Interviewer: Which surface does the antibody cover on this bacterial HTH cro/C1-type domain-containing protein? The sequences are numbered sequentially along each chain.

Target: MRKLRKFKEVLREDLKNPLEAKAYLEVALENYEEDNDTEAFLMALRDVAEAQGGISKLAQRTHLNRQNLYRALSNRGNPKLDTIGIILHGLGFKLSIQTLNQSNVHANH

Starting antibody: VH: QVQLKESGPGLVAPSQSLSITCTVSGFSVQYSQIHWVRQPPGKGLEWLGVIFFRGRTEYNSALMSRLSINRDNSKSQVFLKLNSLQTDDTAIYYCARESFTRGRGFHYWGQGTLVTVSA VL: DIQMTQSPASLSASVGETVTITCRASENIEDYFAWYQHKQGKSPQLLVYNADTLAEGVPSRFSGSGSGTQFSLKINSLQPEDFGSYYCQHFLVFAITFGGGTKLEIK

Predicted starting complex, target first:
């Protein structure tokens, strides 16, 4: 019997590519702007973290406690802004600000 | 306001090809997962396939030899093509957006478009 | 593929009654499970996702339960607007399947 692949396994293979991970997090932020679903955004961060070596590797890169990272990225996590910034840096990203009418900036990449 | 709308040919002859367009608004199609589902008259819902945010596709195994899903990000459109039509391909065809949060089902559906396959 | 078996195939009940519809998966699908309502002439509507979480705008008389291979949708105090068809769905793996449906008719 052929073993069927879970959506998460395929997603994690795709997210090993940094450009795909960036696009995925941009989608998660766009969805957050629509619905204010913090849990969904934290799950997206967790998905990228798992694809890029897992929580243990992220903890090592950020010098954060492994259990604290699990808690911060859990369904009921509520990480502070500095924690989000540290996590993003550990994943190879940074926070930035855009105006609501600045969509054309991304088209020049 | 997330919206999806299907546009199809209405009536198509057997052995020809079906093309249906899903036009979306209120979200970025290139970062979305769009599914196709159909319902033949008097029957249940049948999943046809999906196109993922990076363009990977997966299909219902019973139809995969005749089915393709493509996308044009600049037009905010997703396309379903079904070849070698038979009369039992008559159905209402829906496109649907899977919620981005995992394990969640299809939160947004188009209104559906009836396609009749008849000689 | 994962098979989703719904029961009953059809059901008649009176307004005010409580009904339960069941769905069995051929494999453990954890909680990657949803319920839909489909009324004639309308698009399907998500009722429950993650097995037990009500979708936005769904009345609290609906409830979902179960995990693994056995799932239920309960409708308390049926209203006239609740008649129609109900479908279960898994999304554990790419070969997504729906159950065969349950037609709920109000007497």
């Amino acid at each position: 019997m052929r073993k069927l692949r879970k959506f998460k396994e395929v997603l994690r293979e795709d997210l090993k590519n940094p450009l795909e991970a960036k696009a995925y997090l941009e989608v998660a932020l766009e969805n957050y702007e629509e619905d204010n679903d913090t849990e969904a955004f934290l799950m997206a961060l967790r998905d990228v973290a798992e694809a890029q070596g897992g929580i243990s590797k992220l903890a090592q890169r950020t010098h954060l406690n492994r259990q604290n990272l699990y808690r911060a990225l859990s369904n009921r996590g509520n990480p502070k802004l500095d924690t989000i910034g540290i996590i993003l840096h550990g994943l190879g990203f940074k926070l930035s600000i855009q105006t609501l009418n600045q969509s054309n900036v991304h088209a020049n990449h | 306001q997330v919206q999806l709308k299907e546009s199809g040919p209405g009536l198509v002859a057997p052995s020809q090809s079906l093309s249906i367009t899903c036009t979306v608004s209120g979200f970025s199609v290139q970062y979305s997962q769009i599914h196709w589902v159909r319902q033949p008259p008097g029957k249940g819902l049948e999943w046809l396939g999906v196109i993922f945010f990076r363009g990977r596709t997966e299909y219902n195994s019973a139809l995969m030899s005749r089915l393709s899903i493509n996308r044009d990000n600049s037009k905010s459109q997703v396309f379903l093509k079904l070849n070698s039509l038979q009369t039992d391909d008559t159905a209402i065809y829906y496109c649907a957006r899977e919620s981005f949060t995992r394990g969640r089902g299809f939160h947004y559906w188009g209104q559906g478009t009836l396609v009749t396959v008849s000689a | 593929d994962i098979q989703m078996t719904q029961s009953p195939a059809s059901l008649s009940a009176s307004v005010g009654e409580t009904v339960t519809i069941t769905c069995r998966a051929s494999e453990n699908i954890e909680d990657y499970f949803a319920w839909y309502q489909h009324k004639q002439g309308k698009s399907p509507q998500l009722l429950v996702y993650n097995a037990d979480t009500l979708a936005e705008g769904v009345p609290s008389r609906f409830s979902g339960s179960g995990s693994g291979t056995q799932f239920s949708l309960k409708i308390n105090s049926l209203q006239p607007e609740d008649f129609g068809s109900y479908y279960c769905q898994h999304f554990l793996v790419f070969a997504i399947t729906f159950g065969g449906g349950t037609k709920l008719e109000i007497k």

Designer: It covers a mostly helical face, with hydrophobic F7, Y24, V27 and M43, acidic E20 and E34, and a basic loop at R5 and K6. Every structure and binding effect here is computed, not measured.

Interviewer: What does heavy-chain T101V do?

Designer: The threonine rests against target A40. The swap brings a large predicted gain and becomes the parent sequence. In a shifted pose, valine reaches target A40, M43 and A44. Replacing a hydroxyl with a methyl probably suits this nonpolar patch.

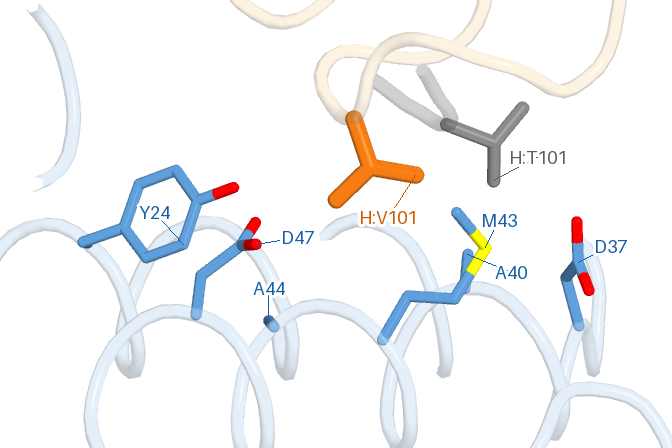
Heavy-chain T101V near target A40, M43 and A44, with the old side chain gray, the new one orange and target residues blue. Here and below, any dashes link polar atoms that lie close in one sampled model; the text goes by what most predictions agree on, which may be fewer bonds.

Interviewer: And heavy-chain R102K with light-chain F94V?

Designer: Both old residues touch target F7, and the phenylalanine also meets V10. The pair is computed to be strongly unfavorable. No reliable pose emerges, so contacts cannot explain the loss.

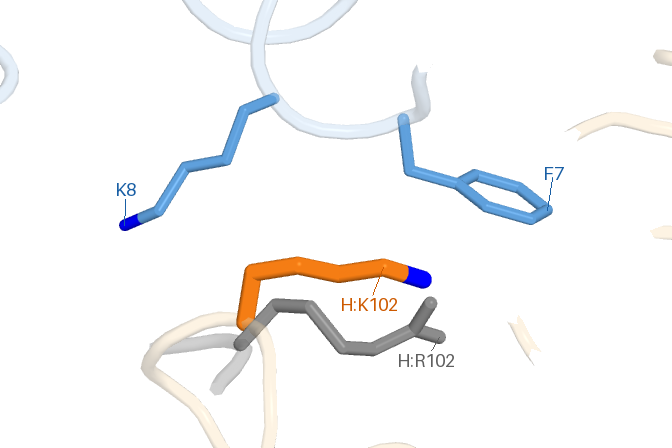
Heavy-chain R102K beside target F7 and K8.

Interviewer: How about heavy-chain F52Q with light-chain Y32D and V93T?

Designer: The phenylalanine contacts target F7, the tyrosine lies against K8, and the valine grazes L4 through F7. Together the swaps give a predicted gain, and all three join the parent sequence. The glutamine has no stable contact, while the threonine settles on target L4. Light-chain D32 and E30 form salt bridges with target K8, and heavy-chain R56 forms one with target D14. Better charge pairing may help, though no swap is isolated.

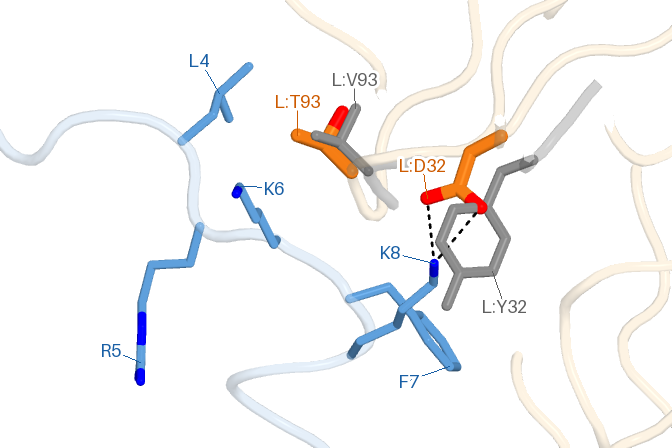
Light-chain V93T and Y32D along target L4 through K8.

Interviewer: What about heavy-chain S28D and S99T with light-chain T93L?

Designer: Heavy-chain S28 hydrogen-bonds to target E34, S99 brushes target A40, and light-chain T93 sits on target L4. The predicted loss is large. The pose moves: the aspartate makes a backbone hydrogen bond to target E30, the other two barely engage, and heavy-chain V101 leaves target A40. Adding an acid near target glutamates may contribute.

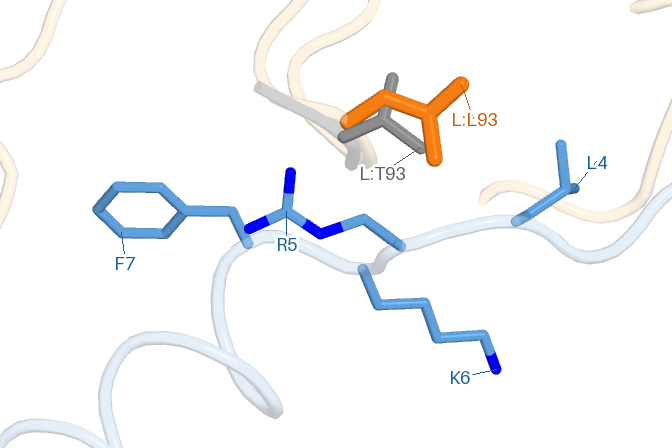
Light-chain T93L near target L4 through F7, with the old binder overlaid on the new pose.

Interviewer: Suppose the heavy chain takes F100V, R102L and R104Y?

Designer: The phenylalanine spans target Y24, V27, A28, N31 and A44. Heavy-chain R102 touches target F7, and R104 pairs with target D37 and E39. This candidate is computed to be unfavorable. Valine keeps Y24, V27 and A28, and leucine keeps F7, but tyrosine offers the acids only hydrogen bonds and packing. The heavy-chain R56 bridge to target D14 also goes, so weaker charge pairing is a plausible cause.

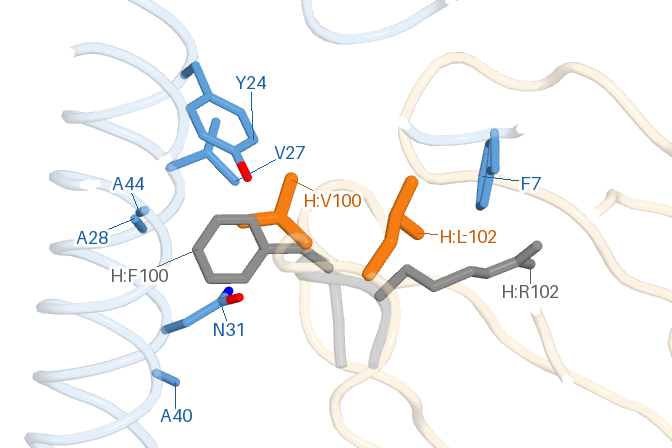
Heavy-chain F100V and R102L with target F7, Y24, V27, A28 and N31.

Interviewer: And heavy-chain S28V and R102G with light-chain T93W?

Designer: The originals contact target E34, F7 and L4, respectively. A large predicted loss follows, without a dependable pose. Glycine may loosen the loop or tryptophan may crowd the interface, but both are guesses.

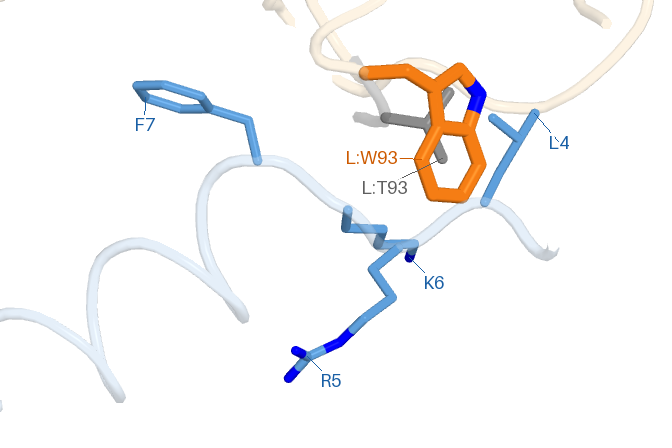
Light-chain T93W beside target L4 through F7.

Interviewer: How do heavy-chain S28L and light-chain L92M fare?

Designer: The serine bonds to target E34. Light-chain L92 lies against target K6 and shares a backbone hydrogen bond with target F7. The result is a predicted loss. Methionine preserves both contacts, but the new leucine merely leans on E34. Light-chain E30 loses its bridges to target K6 and K8, which may be the cost.

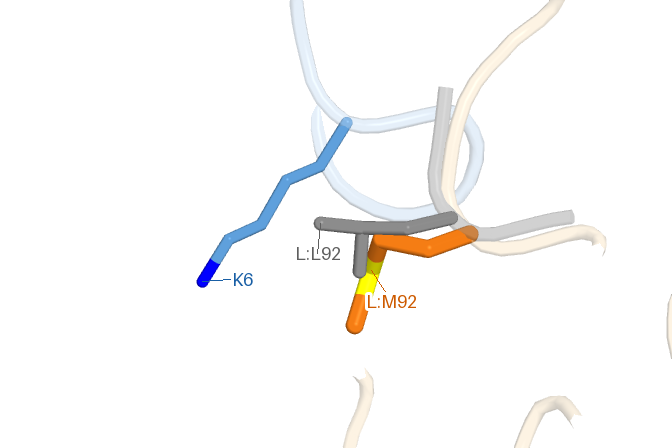
Light-chain L92M next to target K6.

Interviewer: What happens with heavy-chain S28A and F53Y?

Designer: The serine holds target E34, and the phenylalanine covers target Y24 and V27. The prediction is essentially unchanged, so the parent sequence stays. Alanine gives up the E34 bonds, while tyrosine adds target A23. Either those bonds matter little or the effects cancel.

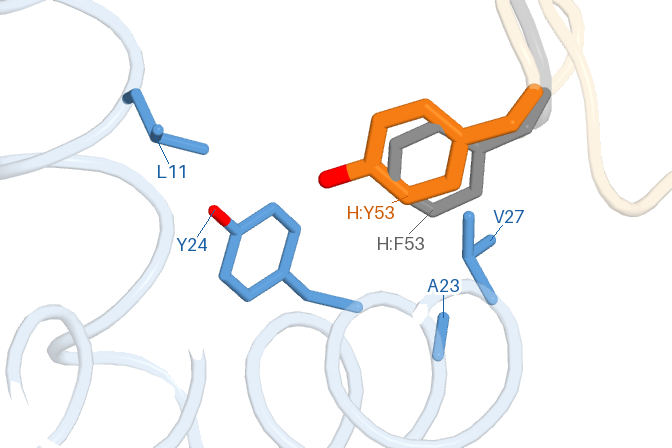
Heavy-chain F53Y near target A23, Y24 and V27, with the old binder overlaid on the new pose.

Interviewer: And light-chain T93Q alone?

Designer: The threonine contacts target L4. The swap is computed to be unfavorable. Glutamine touches both L4 and V10, while light-chain E30 loses target K8. A long polar side chain may fit poorly between these hydrophobic residues.

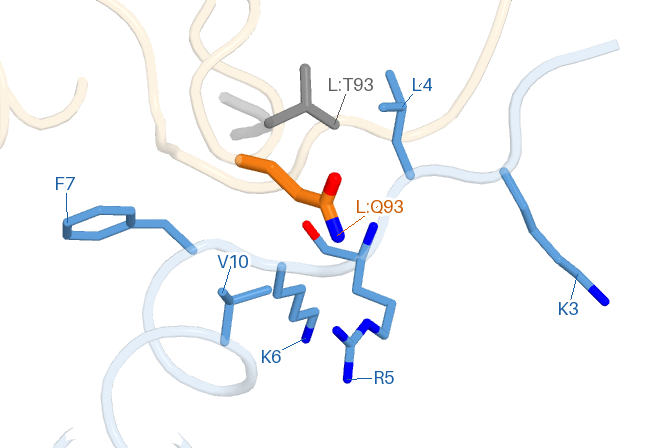
Light-chain T93Q near target L4 and V10, with the old binder overlaid on the new pose.

Interviewer: What does heavy-chain Y31V do?

Designer: The tyrosine lies across target V27 and E30, with its backbone bonded to target N31. This single swap causes a large predicted loss, and the pose becomes uncertain. Valine is probably too short to replace the ring's broad contact with the helix.

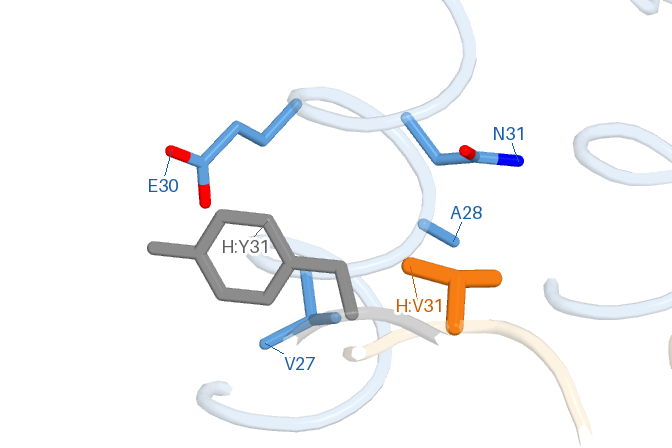
Heavy-chain Y31V beside target V27, E30 and N31.

Interviewer: And light-chain L92I?

Designer: The leucine meets target K6 and bonds to the F7 backbone. Here there is a predicted loss. Isoleucine keeps both interactions and others appear elsewhere, so contacts don't explain it. Branching next to the backbone might strain the loop.

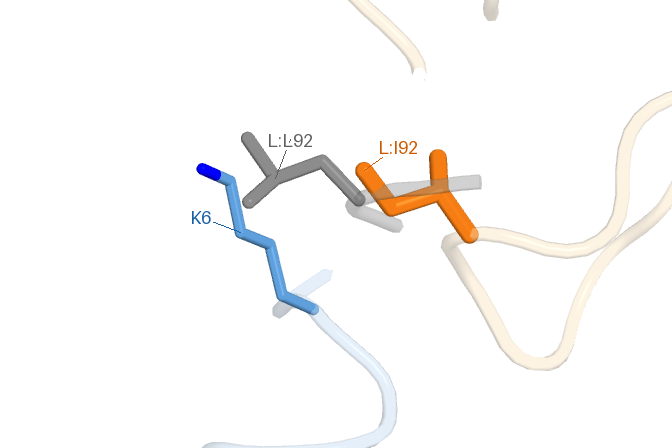
Light-chain L92I against target K6.

Interviewer: What about heavy-chain F100V with light-chain F94V?

Designer: The heavy-chain ring covers target Y24, V27, A28, N31 and A44, and the light-chain ring covers target F7 and V10. The pair is computed to be favorable and enters the parent sequence. Heavy-chain V100 retains Y24, V27 and A28, and light-chain V94 retains F7. The pose shifts, and the V100 backbone and heavy-chain S99 both hydrogen-bond to target N31, although the bridges to target K8 vanish. Smaller side chains may let the loops seat better. Both swaps appeared earlier in losing candidates that also replaced heavy-chain R102, which casts suspicion on their companions.

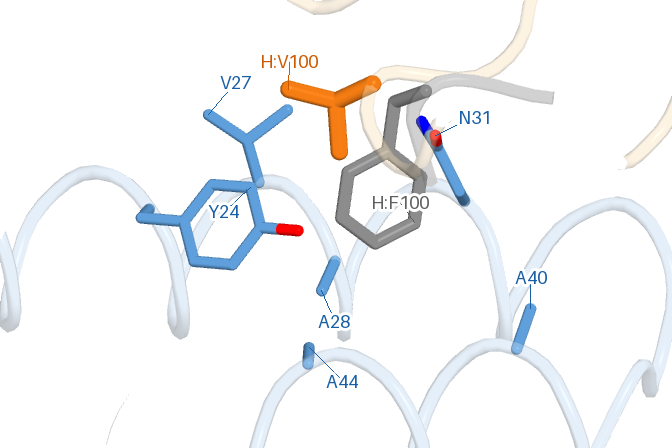
Heavy-chain F100V with target Y24, V27, A28 and N31.

Interviewer: How does heavy-chain R102K fare with light-chain T53N?

Designer: The arginine touches target F7, and the threonine has no stable contact. They are computed to be strongly unfavorable. Lysine pairs with target D35 instead, and asparagine stays unengaged. In the altered pose, heavy-chain Y31 and V100 lose their backbone bonds to target N31. The new bridge apparently cannot compensate.

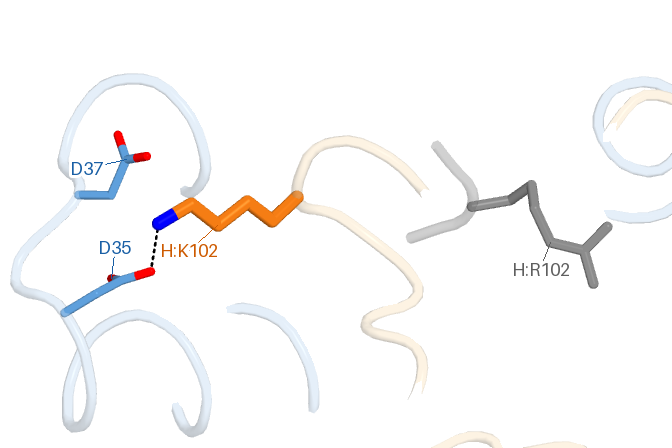
Heavy-chain R102K near target D35 and D37, with the old binder overlaid on the new pose.

Interviewer: And heavy-chain E98Q and R102K with light-chain I96V?

Designer: Of these, only the arginine holds a steady contact, with target F7. Again the predicted loss is large. Lysine moves to target D37, E39, A40 and M43, while the other two remain unengaged. Heavy-chain Y31 and S99 lose their bonds to target N31. Arginine's flat guanidinium may suit F7 in a way lysine cannot.

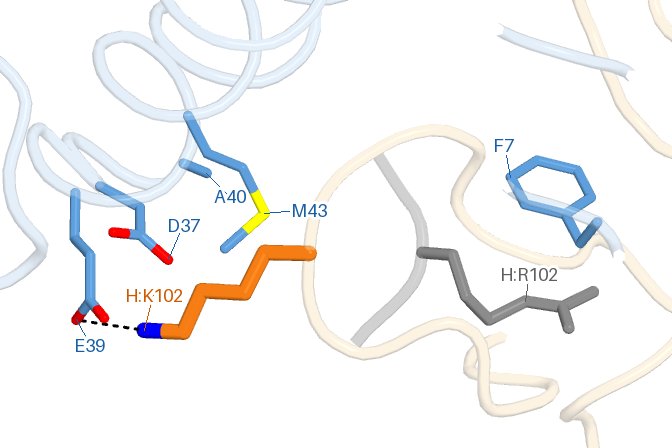
Heavy-chain R102K among target F7, D37, E39, A40 and M43.

Interviewer: What of heavy-chain E58R and R97Y with light-chain L92I?

Designer: The glutamate has no regular partner, the arginine bridges to target E34, and the leucine meets target K6 and F7. The candidate shows a large predicted loss and no trustworthy pose. Removing that bridge may add to the penalty L92I showed alone.

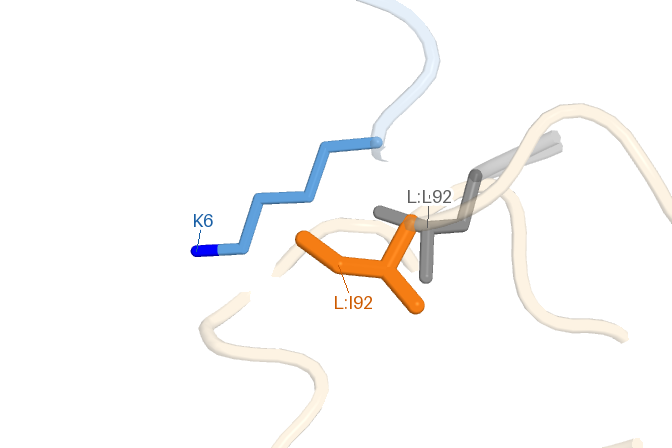
Light-chain L92I beside target K6.

Interviewer: And heavy-chain Y31F, E58H and R102Y?

Designer: The tyrosine engages target V27, E30 and N31, the glutamate has no steady partner, and the arginine touches target F7. The combination is computed to be strongly unfavorable. Phenylalanine keeps the same contacts, histidine stays unengaged, and the new tyrosine meets target F7 and K8. The contacts leave this unexplained, though losing a positive charge near an acidic surface could matter.

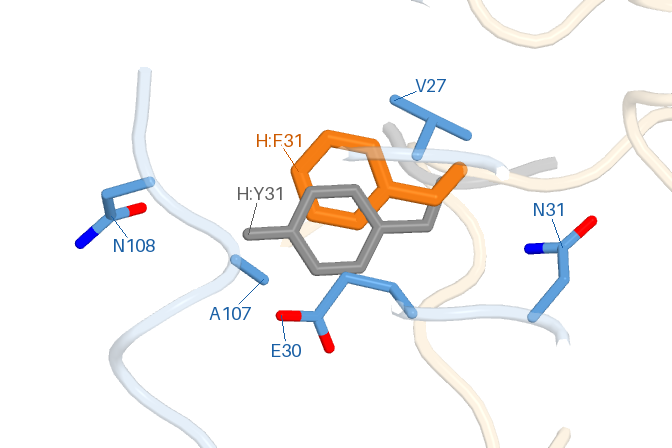
Heavy-chain Y31F with target V27, E30 and N31.

Interviewer: Which design comes out best overall?

Designer: The one carrying heavy-chain F52Q, F100V and T101V with light-chain Y32D, V93T and F94V. It shows a large predicted gain over the start, with a confidently modelled interface.

Final antibody: VH: QVQLKESGPGLVAPSQSLSITCTVSGFSVQYSQIHWVRQPPGKGLEWLGVIQFRGRTEYNSALMSRLSINRDNSKSQVFLKLNSLQTDDTAIYYCARESVVRGRGFHYWGQGTLVTVSA VL: DIQMTQSPASLSASVGETVTITCRASENIEDDFAWYQHKQGKSPQLLVYNADTLAEGVPSRFSGSGSGTQFSLKINSLQPEDFGSYYCQHFLTVAITFGGGTKLEIK

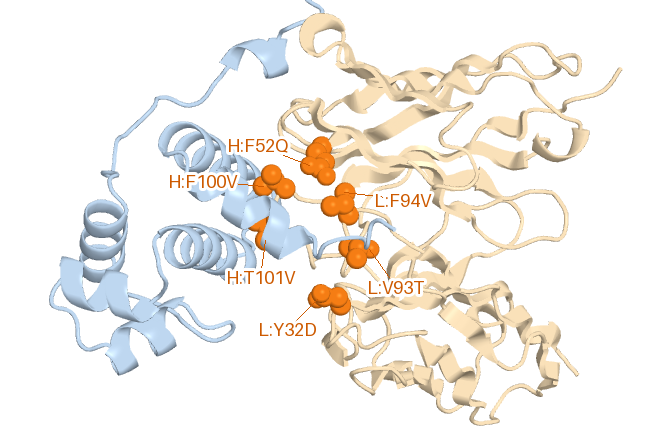
The final complex, with the target pale blue, the binder pale orange and side chains that differ from the start as orange spheres.

Interviewer: So what does this target want from a binder?

Designer: The predictions favor compact hydrophobic residues at the center: heavy-chain V101 on target A40, M43 and A44, and probably heavy-chain V100 on target Y24, V27 and A28. Aromatic heavy-chain Y31 and F53 cover that second helix, and hydrogen bonds anchor target N31. Around the edge, heavy-chain R54, R56, R97 and R104 meet the target's acids, while light-chain E30 pairs with target K6. Along target L4 through F7, the preference is for light-chain L92 with small residues at 93 and 94.

The predictions argue against shrinking heavy-chain Y31 to valine, replacing light-chain L92 or lengthening light-chain T93. Every candidate that replaces heavy-chain R102 also shows a predicted loss, though always alongside other swaps, so arginine is the safer choice against target F7.